Researcher: The target is a hydrolase from a Lentisphaerota bacterium: MIIPEIENSIFMLVDVQEKLLPAMNNAAGCLDRNRILLKSAAELGIKVIASEQYPQGLGGTVEELKNLFCPDWTVVEKNTFSCFGAEPFVAELKNSAARNLFISGIESHVCVLQTALDARDDYQVFVISDAVTSRKAEDYTTALQTMRQNGIQVISTESILFMLMRSSKHQAFKAISKLIR

The starting design is a 67-residue minibinder: SGVPPIDAALVRSAVRDMRAHSRRKIAESGGKERAAIEREFQGFVNFVQVLFGLTEDQMAELVREAQ

Modelled complex:
Amino acid sequence: MIIPEIENSIFMLVDVQEKLLPAMNNAAGCLDRNRILLKSAAELGIKVIASEQYPQGLGGTVEELKNLFCPDWTVVEKNTFSCFGAEPFVAELKNSAARNLFISGIESHVCVLQTALDARDDYQVFVISDAVTSRKAEDYTTALQTMRQNGIQVISTESILFMLMRSSKHQAFKAISKLIR
Amino acid sequence: SGVPPIDAALVRSAVRDMRAHSRRKIAESGGKERAAIEREFQGFVNFVQVLFGLTEDQMAELVREAQ
């Protein structure tokens, strides 16, 4: 594992949608961790790319998260499980300086897992364990184990944010620490 | 009946909204893109059926209701 740098990192928010999130185990906890990630991305200047599965049917990204979007963050619609099946998503990554992808959202064992597996050959991939979930706890737990066995870094919200800041001297440290607690 | 209780209203709403969207797109194209739009709707139906664990009969009923 190479410790990630802010300038070559992108956060991916996978399918945290109005008609999907309420069906998830630990929906409230997953939402709270993603709120922290998005606010922290804004503080750190890290780009967010969100995906939405069939948003015309399943709704868009939940309003609490969408309201936190910076103007340069993007939303990509998809009808595949992996985000890499969406050409606009692939094109955006290729046009970026990204080397590290931090993946959160739903479901851990479907869209999150398949996106992480597709990304691992070209990027260092982190799946944020307290910011992903599934409808069933068993699927969530198994997905994280599969990720670990496949070269995907499984790490908590606090750990990745402190890893990106490197030091309590970082100008965003106090602000981000208040979000986490 | 037969749709899991926690998800019943969400799934019905999702199918209704997606069908309405598909119908609008067909109308806007003057019918020219009907086959492609129906194929997209079927992809959505398949996704929702698997994700929410619906039987063929449950899914067929929700699609019928959204006509």

How does it sit?

Modeller: Two helices lie against a mostly loop-built site. On the binder's first helix, Leu10, Ser13 and Asp17 surround target Lys19, while Met18 and His21 meet target Gln56. On the second, Phe44, Phe47, Leu51 and Phe52 cover a patch including the target's Leu20, Tyr54, Leu58 and Phe81. All structures and binding changes here are computed, and none is confirmed by measurement.

Researcher: The first step is A14S. The binder's Ala14 only grazes target Lys19, Gly57 and Leu58.

Modeller: Predicted binding is unchanged. Serine hydrogen-bonds to the Gly57 backbone, but binder Leu10 leaves target Pro22, perhaps cancelling the gain. The parent sequence stays.

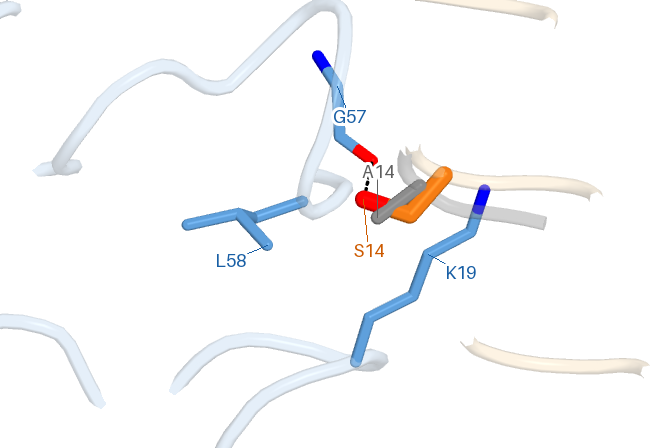
A14S near target Lys19, Gly57 and Leu58, with the old side chain gray, the new one orange and target residues blue. Dashes in these pictures mark polar contacts in a single prediction; only those that persist from model to model count as bonds in the text.

Researcher: And L10G+F44L? Leu10 rests on target Lys19 and Pro22; Phe44 lies against Tyr54, Gly57 and Leu58, with a backbone hydrogen bond to Tyr54.

Modeller: Computed binding goes down sharply, and no reliable placement emerges. Both helices give up nonpolar surface, a plausible cause, though neither change can be blamed alone.

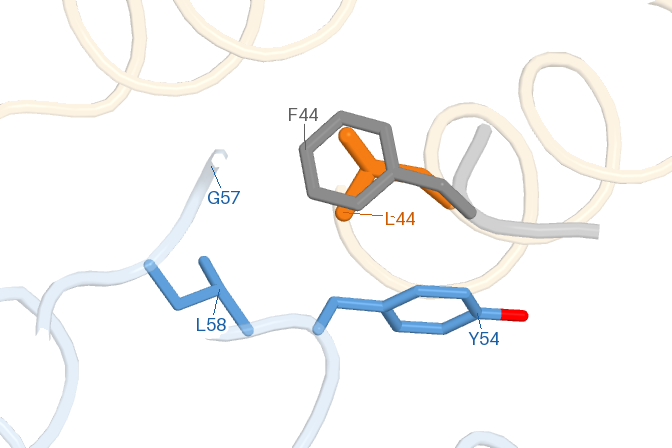
F44L near target Tyr54, Gly57 and Leu58.

Researcher: What about F44I, at that same Tyr54, Gly57 and Leu58 patch?

Modeller: It comes out behind in the prediction. Isoleucine keeps only its packing with Tyr54, and added contacts on the first helix don't compensate. A flat ring probably spans this patch better.

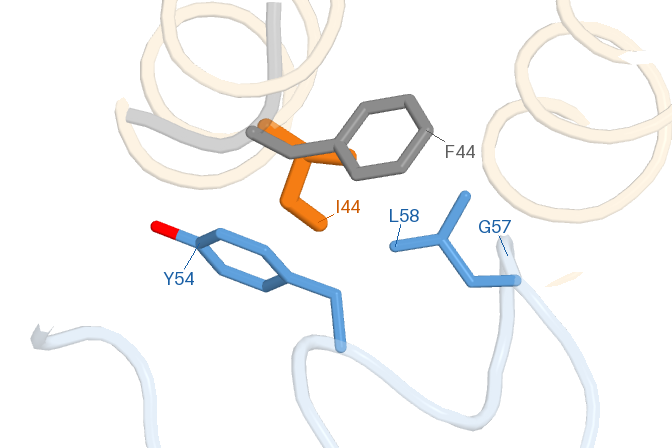
F44I near target Tyr54, Gly57 and Leu58.

Researcher: Next is D7E. Asp7, on the first helix, has no lasting target contact.

Modeller: Computed binding goes up greatly, and this becomes the parent sequence. Glu7 forms a salt bridge with target Arg135, presumably because one extra methylene brings its charge within reach. Binder Leu10 also gains target Ala23 and Ser13 engages Lys19 more closely, though Phe44 loses its hydrogen bond.

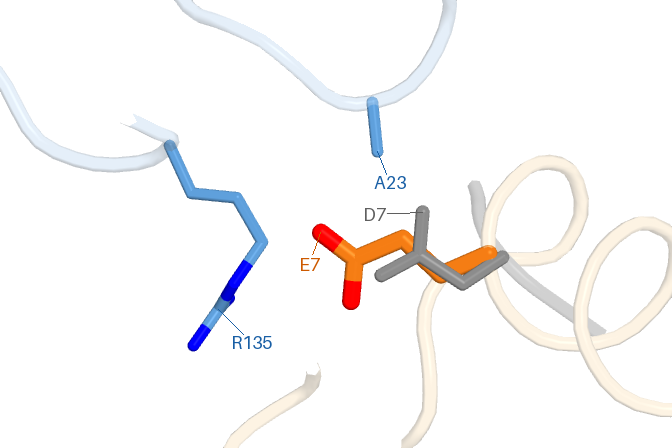
D7E near target Ala23 and Arg135.

Researcher: Now G43N+F47T. Gly43 skims target Tyr54, and Phe47 contacts Gln53, Tyr54 and Phe81.

Modeller: Predicted binding is improved, so both join the parent sequence. Asn43 and Thr47 keep the same partners, while binder Leu51 gains target Phe81 and Phe52 gains Ala23. The smaller threonine may let the helix settle closer, but the credit belongs to the pair.

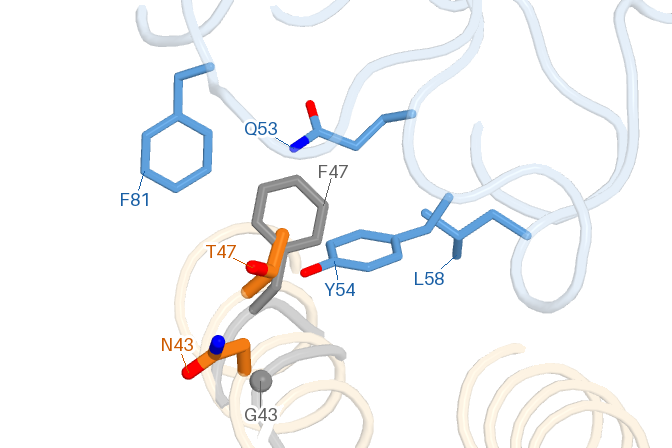
G43N+F47T near target Gln53, Tyr54, Leu58 and Phe81.

Researcher: How does H21S+R24H fare? His21 leans on target Gln56, which Arg24 only brushes.

Modeller: The calculation has no preference, and the parent sequence stands. Ser21 keeps the Gln56 contact and His24 finds no partner, suggesting this edge doesn't need a ring at 21.

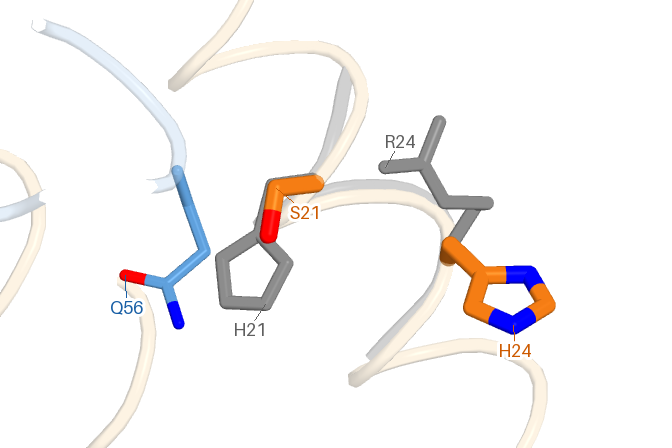
H21S+R24H near target Gln56.

Researcher: Take E40R+F52E. Glu40 grazes target Tyr54 and Asn79; Phe52 covers Leu20 and Ala23, its backbone bonding to Arg135.

Modeller: The pair is disfavored by the calculation. Arg40 lies against Tyr54, but Glu52 keeps only the backbone bond. The binder's Glu7 bridge and Leu10's contact with target Ala23 also go. A charge probably suits that nonpolar spot poorly.

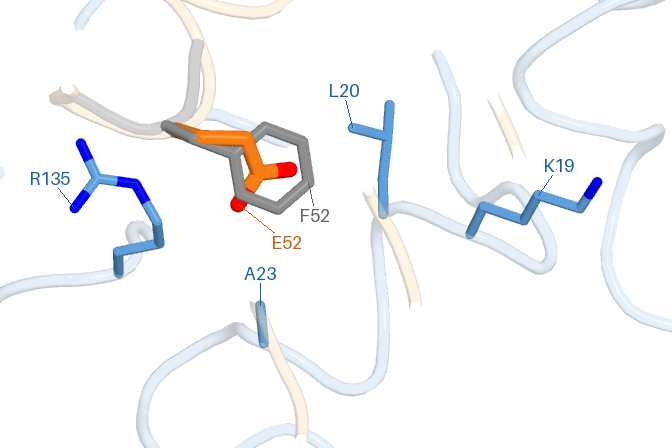
F52E near target Lys19, Leu20, Ala23 and Arg135.

Researcher: And F52D alone, replacing the ring over Leu20 and Ala23?

Modeller: Predicted binding is reduced. Aspartate holds the backbone bond but abandons both nonpolar partners, and binder Leu10 slips off Ala23. That points to position 52 in the previous step too.

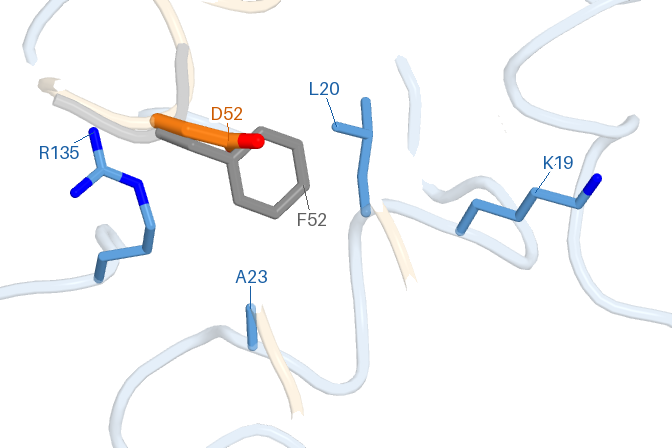
F52D near target Lys19, Leu20, Ala23 and Arg135.

Researcher: What does E7Y do? Glu7 makes the salt bridge to target Arg135.

Modeller: It comes out level in the prediction, so glutamate stays. Tyrosine hydrogen-bonds to Arg135 and rests against it and Ala23. Reaching the arginine seems to matter more than carrying a charge.

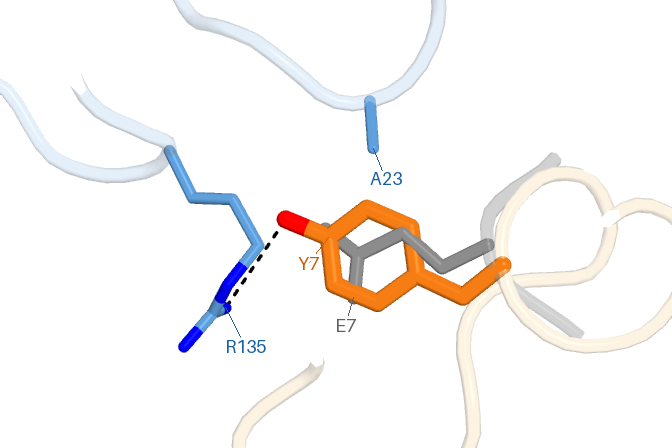
E7Y near target Ala23 and Arg135.

Researcher: Then G53Q, in a binder loop where glycine scarcely meets target Arg135.

Modeller: Computed binding holds steady, and the change isn't kept. Glutamine lies along Arg135 and hydrogen-bonds to it, Lys136 and Asp139, while binder Phe52 leaves Ala23. Such bonds may merely replace bonds to water.

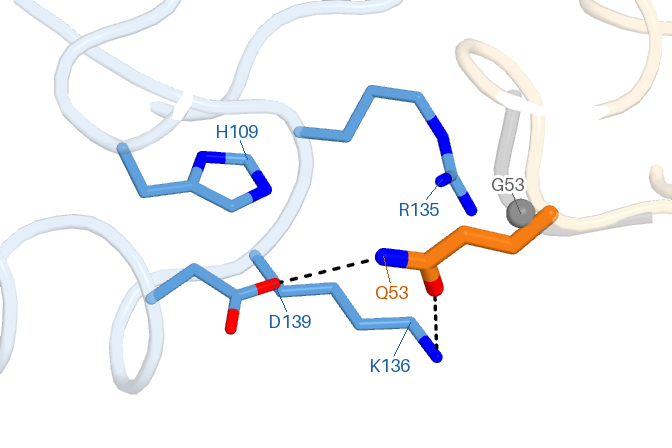
G53Q near target Arg135, Lys136 and Asp139.

Researcher: Consider I6L+E40R. Ile6 brushes target Pro22, as Glu40 does Tyr54 and Asn79.

Modeller: Predicted binding is about the same, leaving the parent sequence in place. Leu6 settles on Pro22, and Arg40 meets Tyr54 and forms a salt bridge with Glu77, but binder Phe52 loses Ala23. Arg40 appears tolerable, which further implicates F52E earlier.

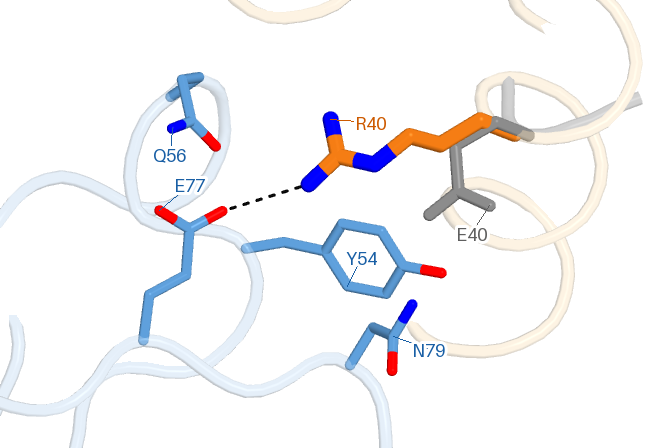
E40R near target Tyr54, Gln56, Glu77 and Asn79.

Researcher: What of L10I+L51P? Leu10 touches target Lys19, Pro22 and Ala23; Leu51 touches Phe81, with a backbone bond to Arg135.

Modeller: This falls far behind in the prediction. Ile10 misses Ala23, Pro51 trades Phe81 for Leu20, and the binder's Glu7 bridge breaks. Proline may distort the helix end, though neither change is isolated.

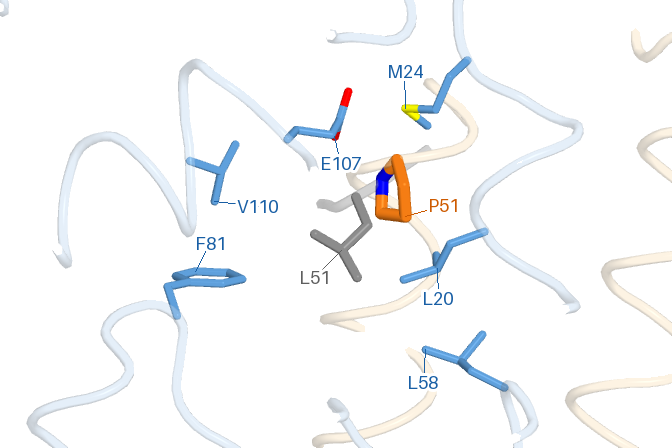
L51P near target Leu20, Leu58, Phe81 and Glu107.

Researcher: Next, H21Q+F52D. His21 contacts target Gln56, and Phe52 contacts Leu20 and Ala23.

Modeller: The calculation strongly disfavors it. Asp52 again gives up that packing, while Gln21 keeps Gln56. The contacts don't explain why the drop exceeds that of F52D alone.

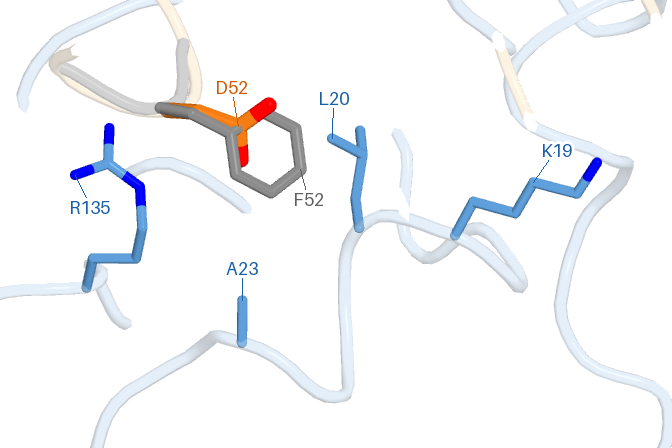
F52D near target Lys19, Leu20, Ala23 and Arg135.

Researcher: And L51K, where leucine lies against target Phe81?

Modeller: Computed binding hardly moves, so leucine remains. Lysine keeps Phe81 and the backbone bond, and hydrogen-bonds to Gln53, while binder Thr47 and Phe52 lose Gln53 and Ala23 respectively. Its long carbon stem probably stands in for leucine.

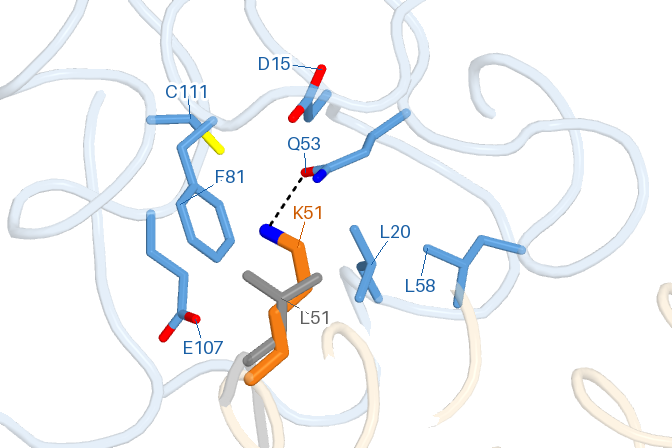
L51K near target Leu20, Gln53, Phe81 and Glu107.

Researcher: How about A27E? Ala27, on the first helix, has no regular target partner.

Modeller: Predicted binding is unchanged, and it isn't adopted. Glutamate finds no partner either, likely being too distant, though binder Asn43 gains a hydrogen bond to target Tyr54.

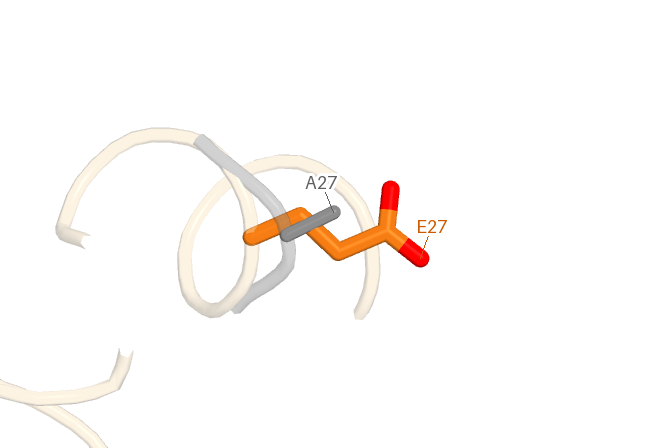
A27E, with no target residue close enough to draw.

Researcher: Now L51F, again replacing the leucine beside target Phe81.

Modeller: It ties with the parent sequence in the prediction and isn't kept. The ring reaches Leu20, Gln53, Leu58, Phe81 and Cys111, but binder Thr47 loses Phe81. There seems to be room here, with little reward for filling it.

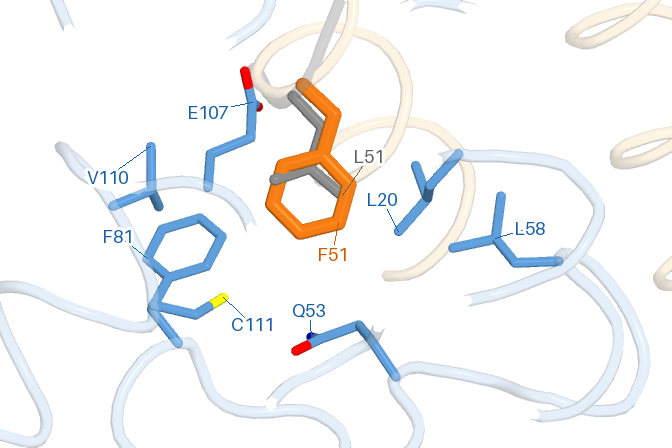
L51F near target Leu20, Gln53, Leu58, Phe81 and Cys111.

Researcher: What about S13N? Ser13 sits against target Lys19 and hydrogen-bonds to it.

Modeller: The calculation favors neither, so serine stays. Asparagine keeps the packing without the hydrogen bonds, which may be dispensable while binder Asp17 pairs with that lysine.

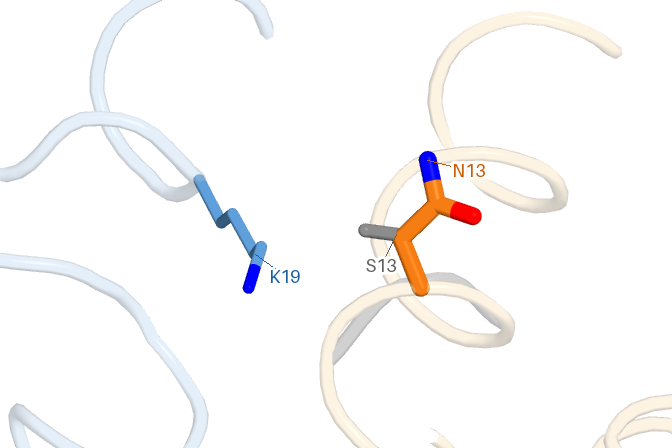
S13N near target Lys19.

Researcher: And A14I+T47F? Ala14 skims target Lys19, Gly57 and Leu58; Thr47 contacts Gln53, Tyr54 and Phe81.

Modeller: Computed binding goes down steeply. Ile14 presses on Lys19 and Leu58 and Phe47 keeps threonine's partners, but binder Leu10 loses target Pro22 and Ala23. The combined bulk may lever the first helix away.

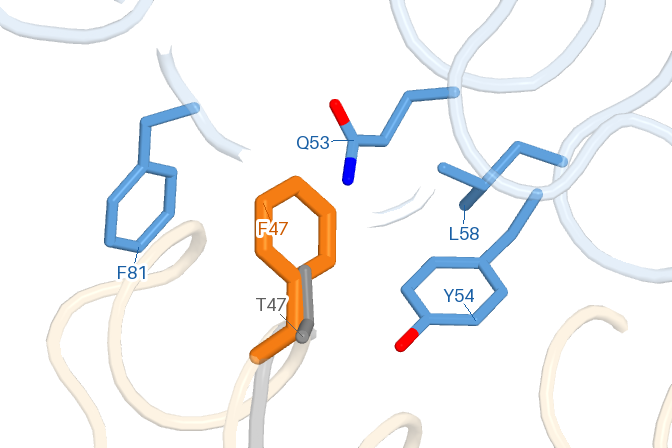
T47F near target Gln53, Tyr54, Leu58 and Phe81.

Researcher: Which design is best overall?

Modeller: The one carrying D7E+G43N+F47T, far ahead of the start in predicted binding and with a confidently modelled interface: SGVPPIEAALVRSAVRDMRAHSRRKIAESGGKERAAIEREFQNFVNTVQVLFGLTEDQMAELVREAQ

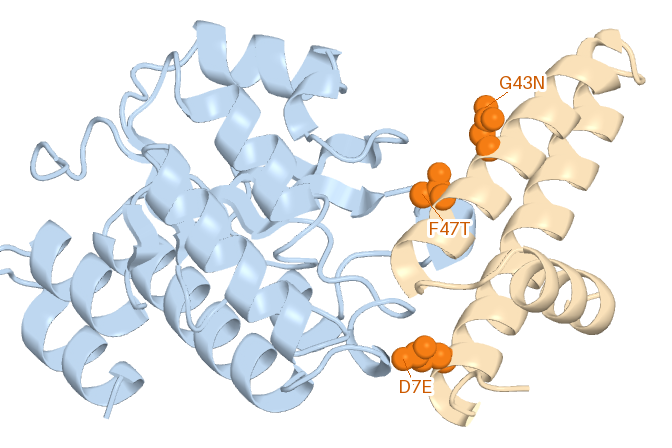
The final complex, with the target pale blue, the binder pale orange and side chains that differ from the start as orange spheres.

Researcher: So what does this target want from a binder?

Modeller: The predictions favor a side chain at binder position 7 long enough to reach target Arg135, such as glutamate or tyrosine. They favor nonpolar cover from Leu10 over Pro22 and Ala23, Phe44 over Tyr54 and Gly57, and Phe52 over Leu20. Small residues at 14 and 47, with Asn43, go with the best fit, although that evidence comes largely from paired changes. Asp17 pairs with target Lys19 in both the starting and final models, but is never varied. Position 51 accepts leucine, lysine or phenylalanine against target Phe81.

The calculation disfavors acids at 52 and isoleucine at 44, along with pairs that put glycine at 10, proline at 51 or bulk at both 14 and 47. Extra polar contacts around the rim bring no clear predicted gain.